The binder, an antibody Fv, covers a patch where a helix runs into a loop near the C-terminus of a cysteine methyltransferase from the Microgenomates group. The helix presents mostly charged side chains, and the loop offers hydrophobic residues and exposed backbone. All structures and binding effects described here are inferred by computation, not observed in experiments.

Target sequence: MKQLHNKNQEVFNLIARIPKGKVTTYGALASKINTSARAVGTILHSNPDPQRYPCHRVVRSDGSLATGYAFGGKQEQMRKLKEEGVVFKHGRVVL

Starting design: VH: EVQLVESGGGLMRPGGSLKLSCAASGFPFSDYYMSWVRQTPEKRLEWVAYINPDGGNTYYADTEKGRFTISRDNAKNTLYLQLSSLKIEDTAMYYCVRQYTSPIFIYYWGQGTSVTVSS VL: DIKMTQSPSSMYASLGERVTFTCKASQDIYGFLSWFQQRPGKSPKTLIYRSDKLADGVPSRFSGSGSGQDYSLTISSLEYEDMGVYFCLQDLEIPLTFGGGTKLELK

Computed backbone of the complex, before any changes:
Amino acid sequence: MKQLHNKNQEVFNLIARIPKGKVTTYGALASKINTSARAVGTILHSNPDPQRYPCHRVVRSDGSLATGYAFGGKQEQMRKLKEEGVVFKHGRVVL
Amino acid sequence: EVQLVESGGGLMRPGGSLKLSCAASGFPFSDYYMSWVRQTPEKRLEWVAYINPDGGNTYYADTEKGRFTISRDNAKNTLYLQLSSLKIEDTAMYYCVRQYTSPIFIYYWGQGTSVTVSS
Amino acid sequence: DIKMTQSPSSMYASLGERVTFTCKASQDIYGFLSWFQQRPGKSPKTLIYRSDKLADGVPSRFSGSGSGQDYSLTISSLEYEDMGVYFCLQDLEIPLTFGGGTKLELK
Repeated sequence: MKQLHNKNQEVFNLIARIPKGKVTTYGALASKINTSARAVGTILHSNPDPQRYPCHRVVRSDGSLATGYAFGGKQEQMRKLKEEGVVFKHGRVVL
Repeated sequence: EVQLVESGGGLMRPGGSLKLSCAASGFPFSDYYMSWVRQTPEKRLEWVAYINPDGGNTYYADTEKGRFTISRDNAKNTLYLQLSSLKIEDTAMYYCVRQYTSPIFIYYWGQGTSVTVSS
Repeated sequence: DIKMTQSPSSMYASLGERVTFTCKASQDIYGFLSWFQQRPGKSPKTLIYRSDKLADGVPSRFSGSGSGQDYSLTISSLEYEDMGVYFCLQDLEIPLTFGGGTKLELK
């Protein structure tokens, strides 16, 4: 249980450092903390403070948005990213 | 007051090269996405390219990629468009455009510089 | 690529009338649409961004509306200086694409 709490905070600390206009992927985060992309997705869904921990800046490796973004779904994630200067092509973030 | 002043247009033959410039003033140039948009003789508007604030990311319309290069010099508050391998279809008025960064949208247009490509 | 369709290519209206321009996208663009005015001999000018937000200095007689694929620009009471060509643009994704424009003429 302590190990699980440490991974949660490690993910939140990593995404807190993603600047406005930039993104990372579930897989890149998973590699940094030695876990699965699915586990990262579960951790991000439990985000206690989306202003401090900008989980909207986490996308799939092909640039697509996850359907389960906790703070308003795929459309709201897209709006937040567009407002931050993220570029889209064919419905995907240009990585 | 925001000003965008394009220059460097002219009459060219097919296959030629030309570098357009846009002198920007009245705003913090390095904070903004900048674009080139052209208007054909038929009055159609076509997006050509845009470049992010620090110049590290460039984006092109598919038909112009590989022939055109967008760049910026933030120390000189200047946007550039290098046109190479010019075709008759590149004949247009070329506009320098400032996009608002958050949210991104086209906001301010320059006066344009004319490029004519003919045999 | 997202295609933007504006029709008709020209319309006629009298001073003081309500005028509505339409623009259709080939797919949902989620309100990422702008409207521009080009007066004769001038550069384009931004009127509306994000489908319904008025740009600074644009008179309140202009308004935008729409969602999904279907968007409109309305002039509540036409004035002489409103003559020109009106273009829409989607800025959801690259390539950015403009509609073909609608020319507004008196009479």

Numbering runs sequentially along each chain. Binder residues are labelled heavy-chain or light-chain, and unlabelled numbered residues belong to the target. Each trial modifies the working design, the best so far, and is compared with it.

Trial 1 changes heavy-chain Tyr33 to Phe and heavy-chain Ile104 to Asp. The tyrosine rests on Gly85 and hydrogen-bonds to its backbone, while the isoleucine has no stable contact. Predicted affinity is essentially unchanged, and neither replacement is kept. The phenylalanine still rests on Gly85 and the aspartate stays clear of the target, suggesting that the lost hydrogen bond contributes little.

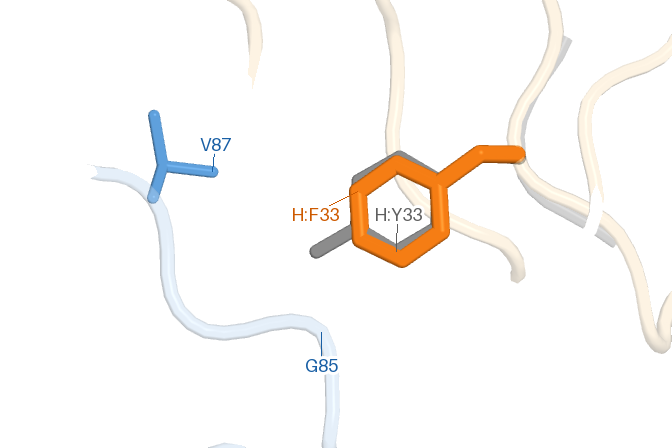
Heavy-chain Tyr33 to Phe near Gly85 and Val87; in all close-ups the old side chain is gray, the new one orange and target residues blue. The close-ups each come from a single predicted structure, whose polar contacts are dashed; the text follows the consensus of the predictions, so the two can differ.

Trial 2 pairs heavy-chain Tyr59 to Arg with light-chain Ile94 to Phe. The tyrosine lies against Val87 and Val94. The isoleucine contacts Val87 and Lys89 and forms a backbone-to-backbone hydrogen bond with Phe88. The modelled interface deteriorates sharply, leaving no reliable binding arrangement. Charge may be unwelcome on the valines, or the new ring may crowd the backbone pairing.

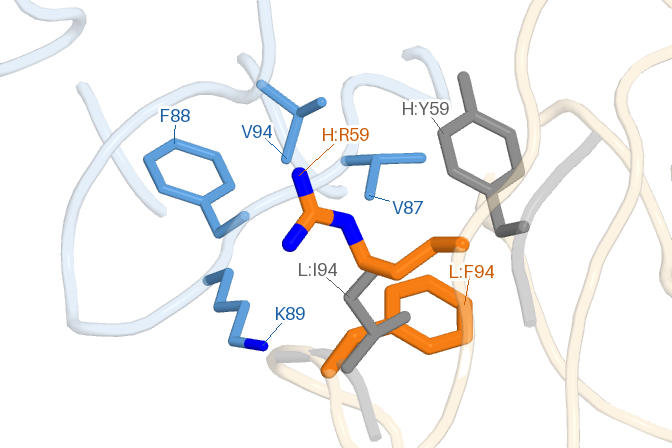
Light-chain Ile94 to Phe and heavy-chain Tyr59 to Arg, with Val87, Phe88, Lys89 and Val94.

In trial 3 the replacements are heavy-chain Ser102 to Arg and light-chain Leu92 to Arg. The serine hydrogen-bonds to Lys20, and the leucine touches Met78 while its backbone bonds to Lys82. A large predicted loss follows, and the binder cannot be placed with confidence. Both arginines sit at positions facing lysines, so repulsion is plausible.

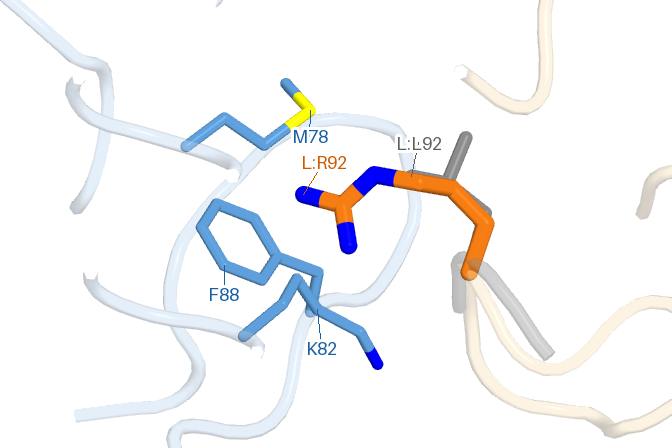
Light-chain Leu92 to Arg near Met78, Lys82 and Phe88, with the variant overlaid on the working design's pose.

Trial 4 changes light-chain Phe32 to His and light-chain Glu93 to Asp. The ring lies against Arg79 and Lys82. The glutamate runs along Phe88 and Lys89 and hydrogen-bonds to the backbone of His90 and Gly91. Predicted affinity decreases steeply, with no dependable model of the complex. Aspartate keeps the charge but may be too short to reach the loop backbone, and histidine offers less nonpolar surface.

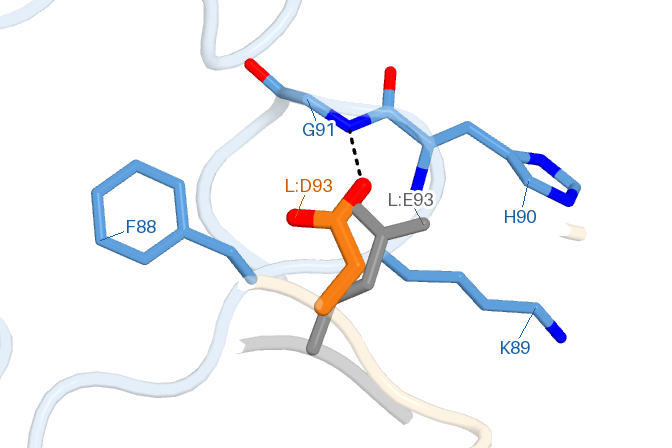
Light-chain Glu93 to Asp beside Phe88, Lys89, His90 and Gly91.

Trial 5 combines light-chain Arg50 to Lys with light-chain Ile94 to Arg. The original arginine forms a salt bridge with Glu83 close to the like-charged Arg79, and the isoleucine lies on Val87 and Lys89. The predicted loss is large, and the pose becomes uncertain. Lysine preserves the charge at its position, so the likelier cause is a long cation replacing a compact hydrophobe beside Lys89.

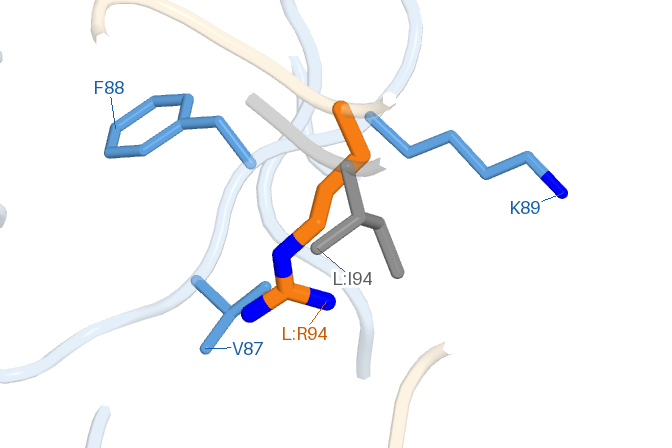
Light-chain Ile94 to Arg beside Val87, Phe88 and Lys89.

Trial 6 introduces two acids, light-chain Phe32 to Glu and light-chain Ile94 to Asp, at positions that contact Arg79 and Lys82, and Val87 and Lys89, respectively. The modelled interface deteriorates severely, and the binder adopts a different pose. There the glutamate forms salt bridges with Lys82 and Lys89, and the aspartate touches and hydrogen-bonds to His90. These polar pairings apparently cannot make up for the original nonpolar packing.

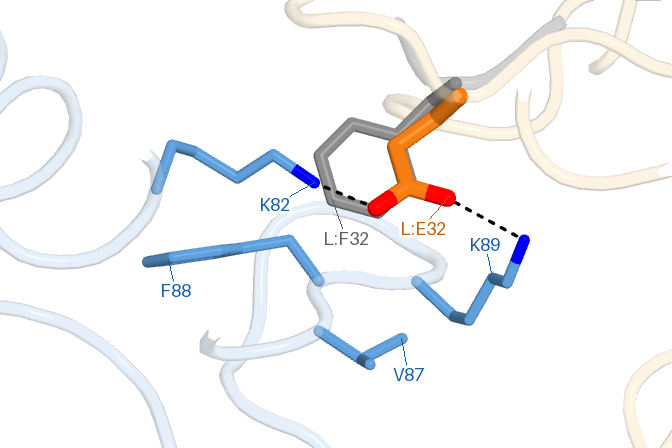
Light-chain Phe32 to Glu with Lys82, Val87, Phe88 and Lys89, the working design overlaid on the variant's pose.

Trial 7 alters two neighbours, light-chain Leu92 to Thr and light-chain Glu93 to Ile, which contact Met78 and Lys82 on the helix and Phe88 through Gly91 on the loop. Predicted affinity decreases greatly, and no convincing pose emerges. Isoleucine cannot accept the glutamate's hydrogen bonds, and two adjacent beta-branched residues may also distort this binder loop.

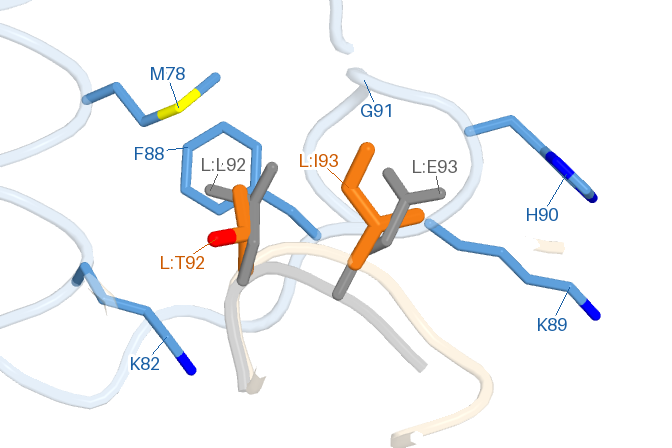
Light-chain Glu93 to Ile and light-chain Leu92 to Thr, with Met78, Lys82 and Phe88 through Gly91.

Trial 8 changes heavy-chain Tyr33 to Trp and heavy-chain Thr101 to Val. The tyrosine packs and hydrogen-bonds at Gly85, while the threonine only grazes Glu83 and Glu84. The modelled interface improves, and both replacements enter the working design. The tryptophan lacks the hydrogen bond but spans Gly85 and Val87, and the valine just brushes Lys82 and Glu83. Broader coverage of the nonpolar patch is the likely benefit, although neither replacement is tested alone.

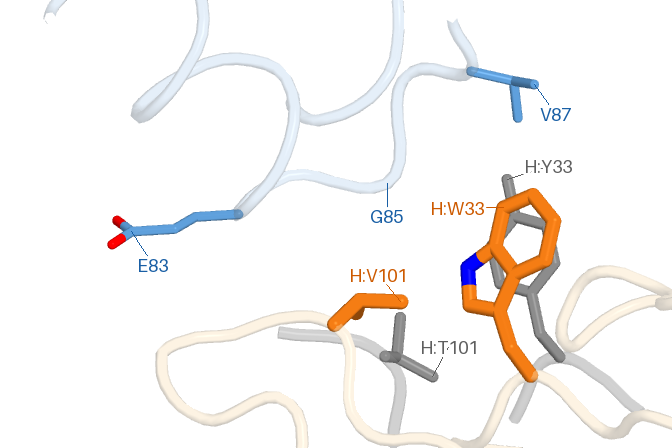
Heavy-chain Tyr33 to Trp and heavy-chain Thr101 to Val, with Glu83, Gly85 and Val87.

Trial 9 changes heavy-chain Tyr50 to His and heavy-chain Tyr59 to Phe, two rings that lie on Val87. The result is a predicted loss. The histidine hardly reaches Val87, whereas the phenylalanine contacts both Val87 and Val94, and heavy-chain Ser102 gains a hydrogen bond to the Glu83 backbone. Thinner coverage of Val87 by the smaller, more polar histidine may outweigh these additions.

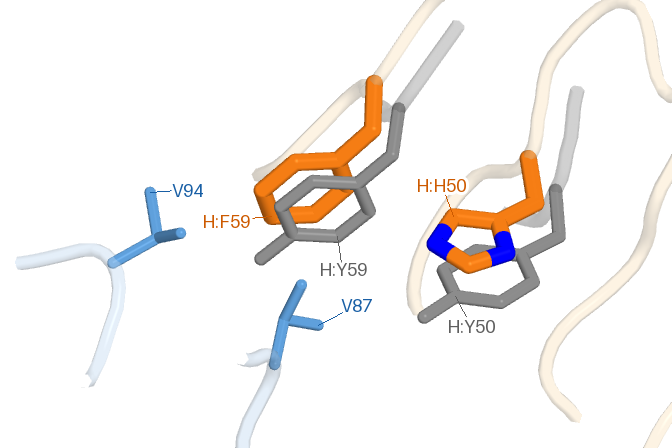
Heavy-chain Tyr59 to Phe and heavy-chain Tyr50 to His, near Val87 and Val94.

Trial 10 pairs light-chain Tyr30 to Gln with light-chain Ile94 to Tyr. The original tyrosine covers Gln75 and Met78, and the isoleucine sits against Val87 and Lys89. Predicted affinity decreases drastically, and the complex has no trustworthy arrangement. Aromatic, basic and acidic substitutes for the isoleucine all accompany large losses, suggesting a close shape requirement, though each comes with a second replacement.

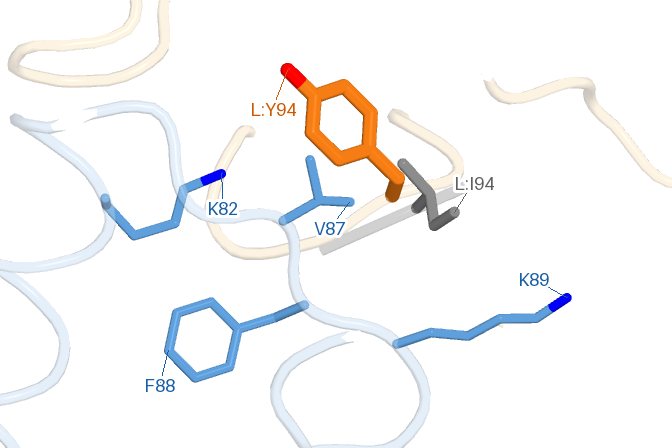
Light-chain Ile94 to Tyr near Lys82, Val87, Phe88 and Lys89, with the variant overlaid on the working design's pose.

Trial 11 changes heavy-chain Tyr59 to Leu and heavy-chain Pro103 to Val. The tyrosine rests on Val87, and the proline makes marginal contact with Glu83. The modelled interface deteriorates. Both new residues keep those contacts, but heavy-chain Trp33 no longer lies against Gly85. Leucine's smaller surface or a looser loop without proline could be responsible.

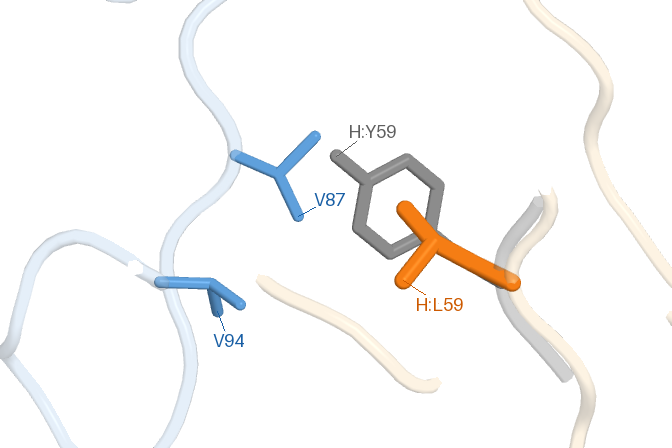
Heavy-chain Tyr59 to Leu beside Val87 and Val94.

In trial 12, heavy-chain Tyr50 to Val accompanies light-chain Asp91 to Lys. The tyrosine contacts Val87, and the aspartate's backbone hydrogen-bonds to Lys82. A large predicted loss results. The valine has no lasting contact, while the lysine retains the backbone bond. Heavy-chain Tyr59 picks up Val94, and light-chain Leu92 leaves Met78. Uncovering Val87 and reversing a charge near Lys82 may both contribute.

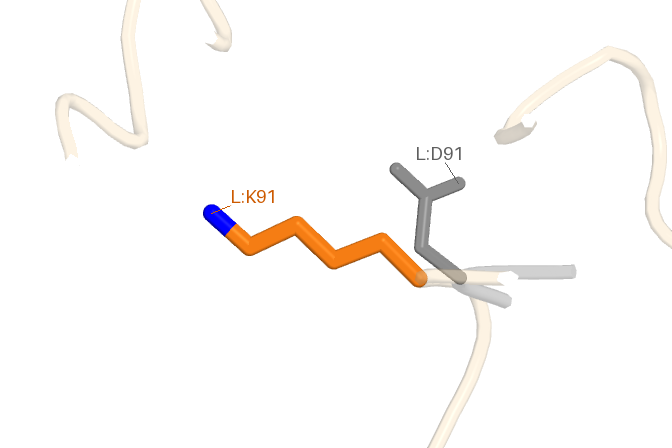
Light-chain Asp91 to Lys, with no target residue near enough to be drawn.

Trial 13 changes heavy-chain Val101 to Glu and light-chain Tyr30 to Phe. The valine skims Lys82 and Glu83, and the tyrosine covers Gln75 and Met78. Predicted affinity holds about level, so the working design stays as it is. The glutamate makes no stable contact, the phenylalanine keeps both of the tyrosine's, and heavy-chain Ser102 bonds to the Glu83 backbone. The hydroxyl thus appears dispensable, and the valine's apparent replaceability points toward the tryptophan as the source of the gain in trial 8.

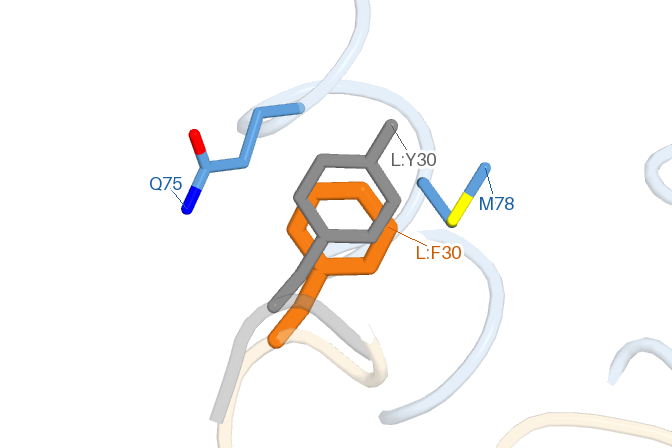
Light-chain Tyr30 to Phe against Gln75 and Met78.

Trial 14 changes heavy-chain Ser102 to Asp and heavy-chain Phe105 to Tyr. The serine lightly touches Lys20 and Glu83, while the phenylalanine lies against Lys82 and Glu83. Predicted affinity decreases. The aspartate holds no contact, and the tyrosine stays on Lys82 and hydrogen-bonds to its backbone but leaves Glu83. An added acid near Glu83 and Glu84 may cost more than the new bond returns.

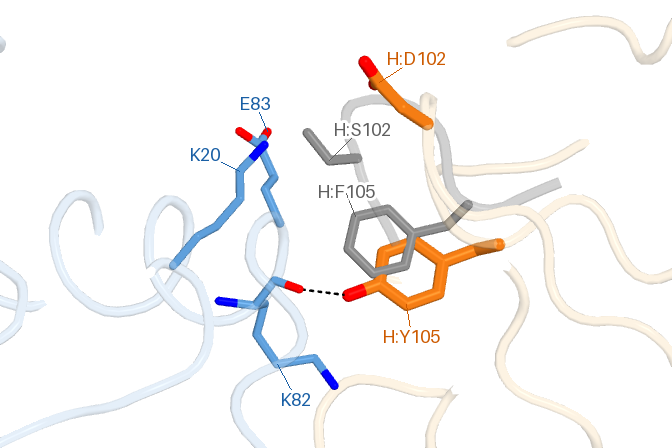
Heavy-chain Phe105 to Tyr and heavy-chain Ser102 to Asp, with Lys20, Lys82 and Glu83.

Trial 15 makes the replacements heavy-chain Ser102 to Arg, at the fringe of Lys20 and Glu83, and light-chain Tyr30 to Arg, on Gln75 and Met78. The modelled interface deteriorates sharply. The first arginine lies against Lys20 and Glu84, and the second retains Gln75 and Met78. Heavy-chain Asn57 gains a hydrogen bond to Lys22 and heavy-chain Tyr59 reaches Val94, while light-chain Phe32 loses Arg79. These contacts do not explain so large a decline, though extra positive charge near Lys20 and Arg79 might.

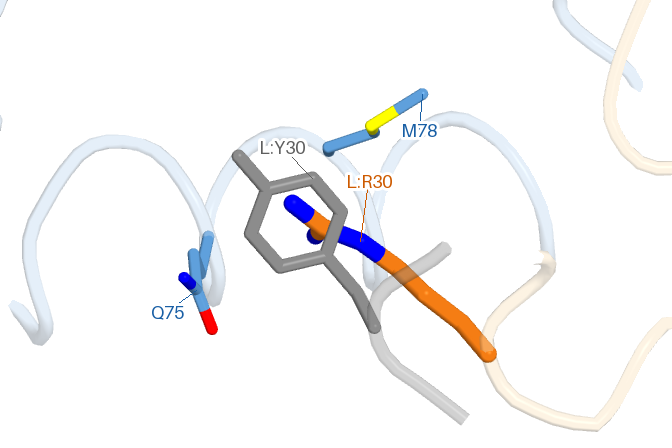
Light-chain Tyr30 to Arg against Gln75 and Met78.

Trial 16 pairs heavy-chain Tyr59 to Lys with heavy-chain Ser102 to Ala. The tyrosine rests on Val87, and the serine sits at the edge of Lys20 and Glu83. There is a large predicted loss, with no well-defined pose. As in trial 2, a cation facing the valines is a likely liability, though the missing serine hydroxyl may also matter.

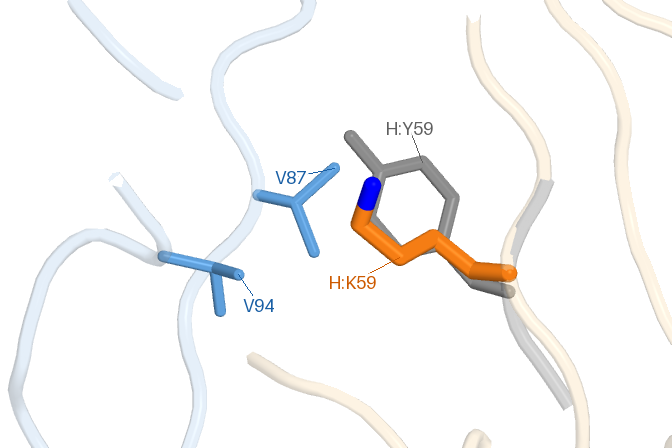
Heavy-chain Tyr59 to Lys beside Val87 and Val94.

Trial 17 changes heavy-chain Phe105 to Trp and light-chain Phe32 to Trp. The heavy-chain ring contacts Lys82 and Glu83, and the light-chain ring contacts Arg79 and Lys82. Predicted affinity increases, and both replacements are carried forward. Light-chain Trp32 now lies across Lys82 and Glu83, while heavy-chain Trp105 only brushes Lys82. Heavy-chain Ser102 bonds to the Glu83 backbone, and light-chain Leu92 loses Met78. A broad indole may suit the long aliphatic stems of these charged residues, but the two replacements cannot be separated.

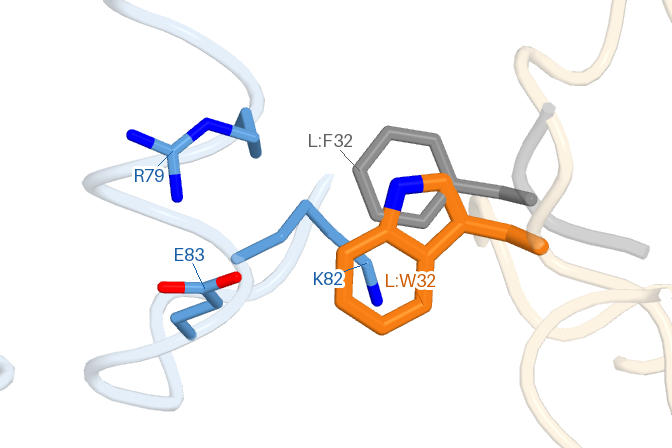
Light-chain Phe32 to Trp with Arg79, Lys82 and Glu83.

Trial 18 combines heavy-chain Tyr50 to His with light-chain Tyr30 to Val, replacing rings that lie on Val87 and on Gln75 and Met78, respectively. The modelled interface deteriorates. The histidine again scarcely touches Val87, the valine keeps Gln75 but loses Met78, and light-chain Arg50 comes close to the like-charged Arg79. Both smaller side chains probably leave nonpolar surface uncovered.

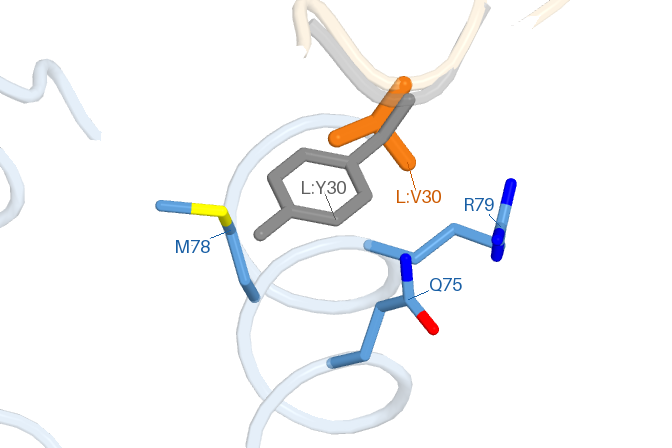
Light-chain Tyr30 to Val near Gln75, Met78 and Arg79.

The best design overall comes from trial 17 and carries heavy-chain Trp33, Val101 and Trp105 together with light-chain Trp32. It shows a predicted gain over the starting design, and its interface is modelled with moderate confidence.

Final design: VH: EVQLVESGGGLMRPGGSLKLSCAASGFPFSDYWMSWVRQTPEKRLEWVAYINPDGGNTYYADTEKGRFTISRDNAKNTLYLQLSSLKIEDTAMYYCVRQYVSPIWIYYWGQGTSVTVSS VL: DIKMTQSPSSMYASLGERVTFTCKASQDIYGWLSWFQQRPGKSPKTLIYRSDKLADGVPSRFSGSGSGQDYSLTISSLEYEDMGVYFCLQDLEIPLTFGGGTKLELK

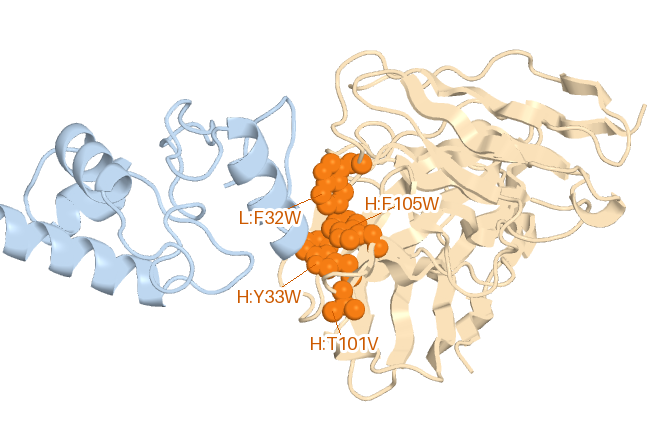
The final complex, with the target pale blue, the binder pale orange and side chains that differ from the start as orange spheres.

The predictions favor a binder that covers this site with aromatic rings and pairs with its exposed backbone, although paired replacements make each positional preference an inference. On the target loop, Val87 is best covered by heavy-chain Trp33, Tyr50 and Tyr59 and the compact, hydrophobic light-chain Ile94, whose backbone bonds to Phe88. Light-chain Glu93 supplies the length and hydrogen-bond acceptors needed for the His90 and Gly91 backbone, and heavy-chain Asp62 forms a salt bridge with Lys89.

On the helix, the models favor tyrosine or phenylalanine at light-chain position 30 over Gln75 and Met78, and tryptophan at light-chain position 32 over Lys82 and Glu83. The backbones of light-chain Asp91 and Leu92 hold Lys82. Glu83 pairs with light-chain Arg50, and its backbone accepts hydrogen bonds from heavy-chain Tyr100 and the small, neutral heavy-chain Ser102. Heavy-chain positions 101 and 104 appear tolerant. The predictions argue against shrinking the contact rings, putting charges in place of hydrophobic contacts, adding cations near the target's basic residues, or altering light-chain positions 91 to 94.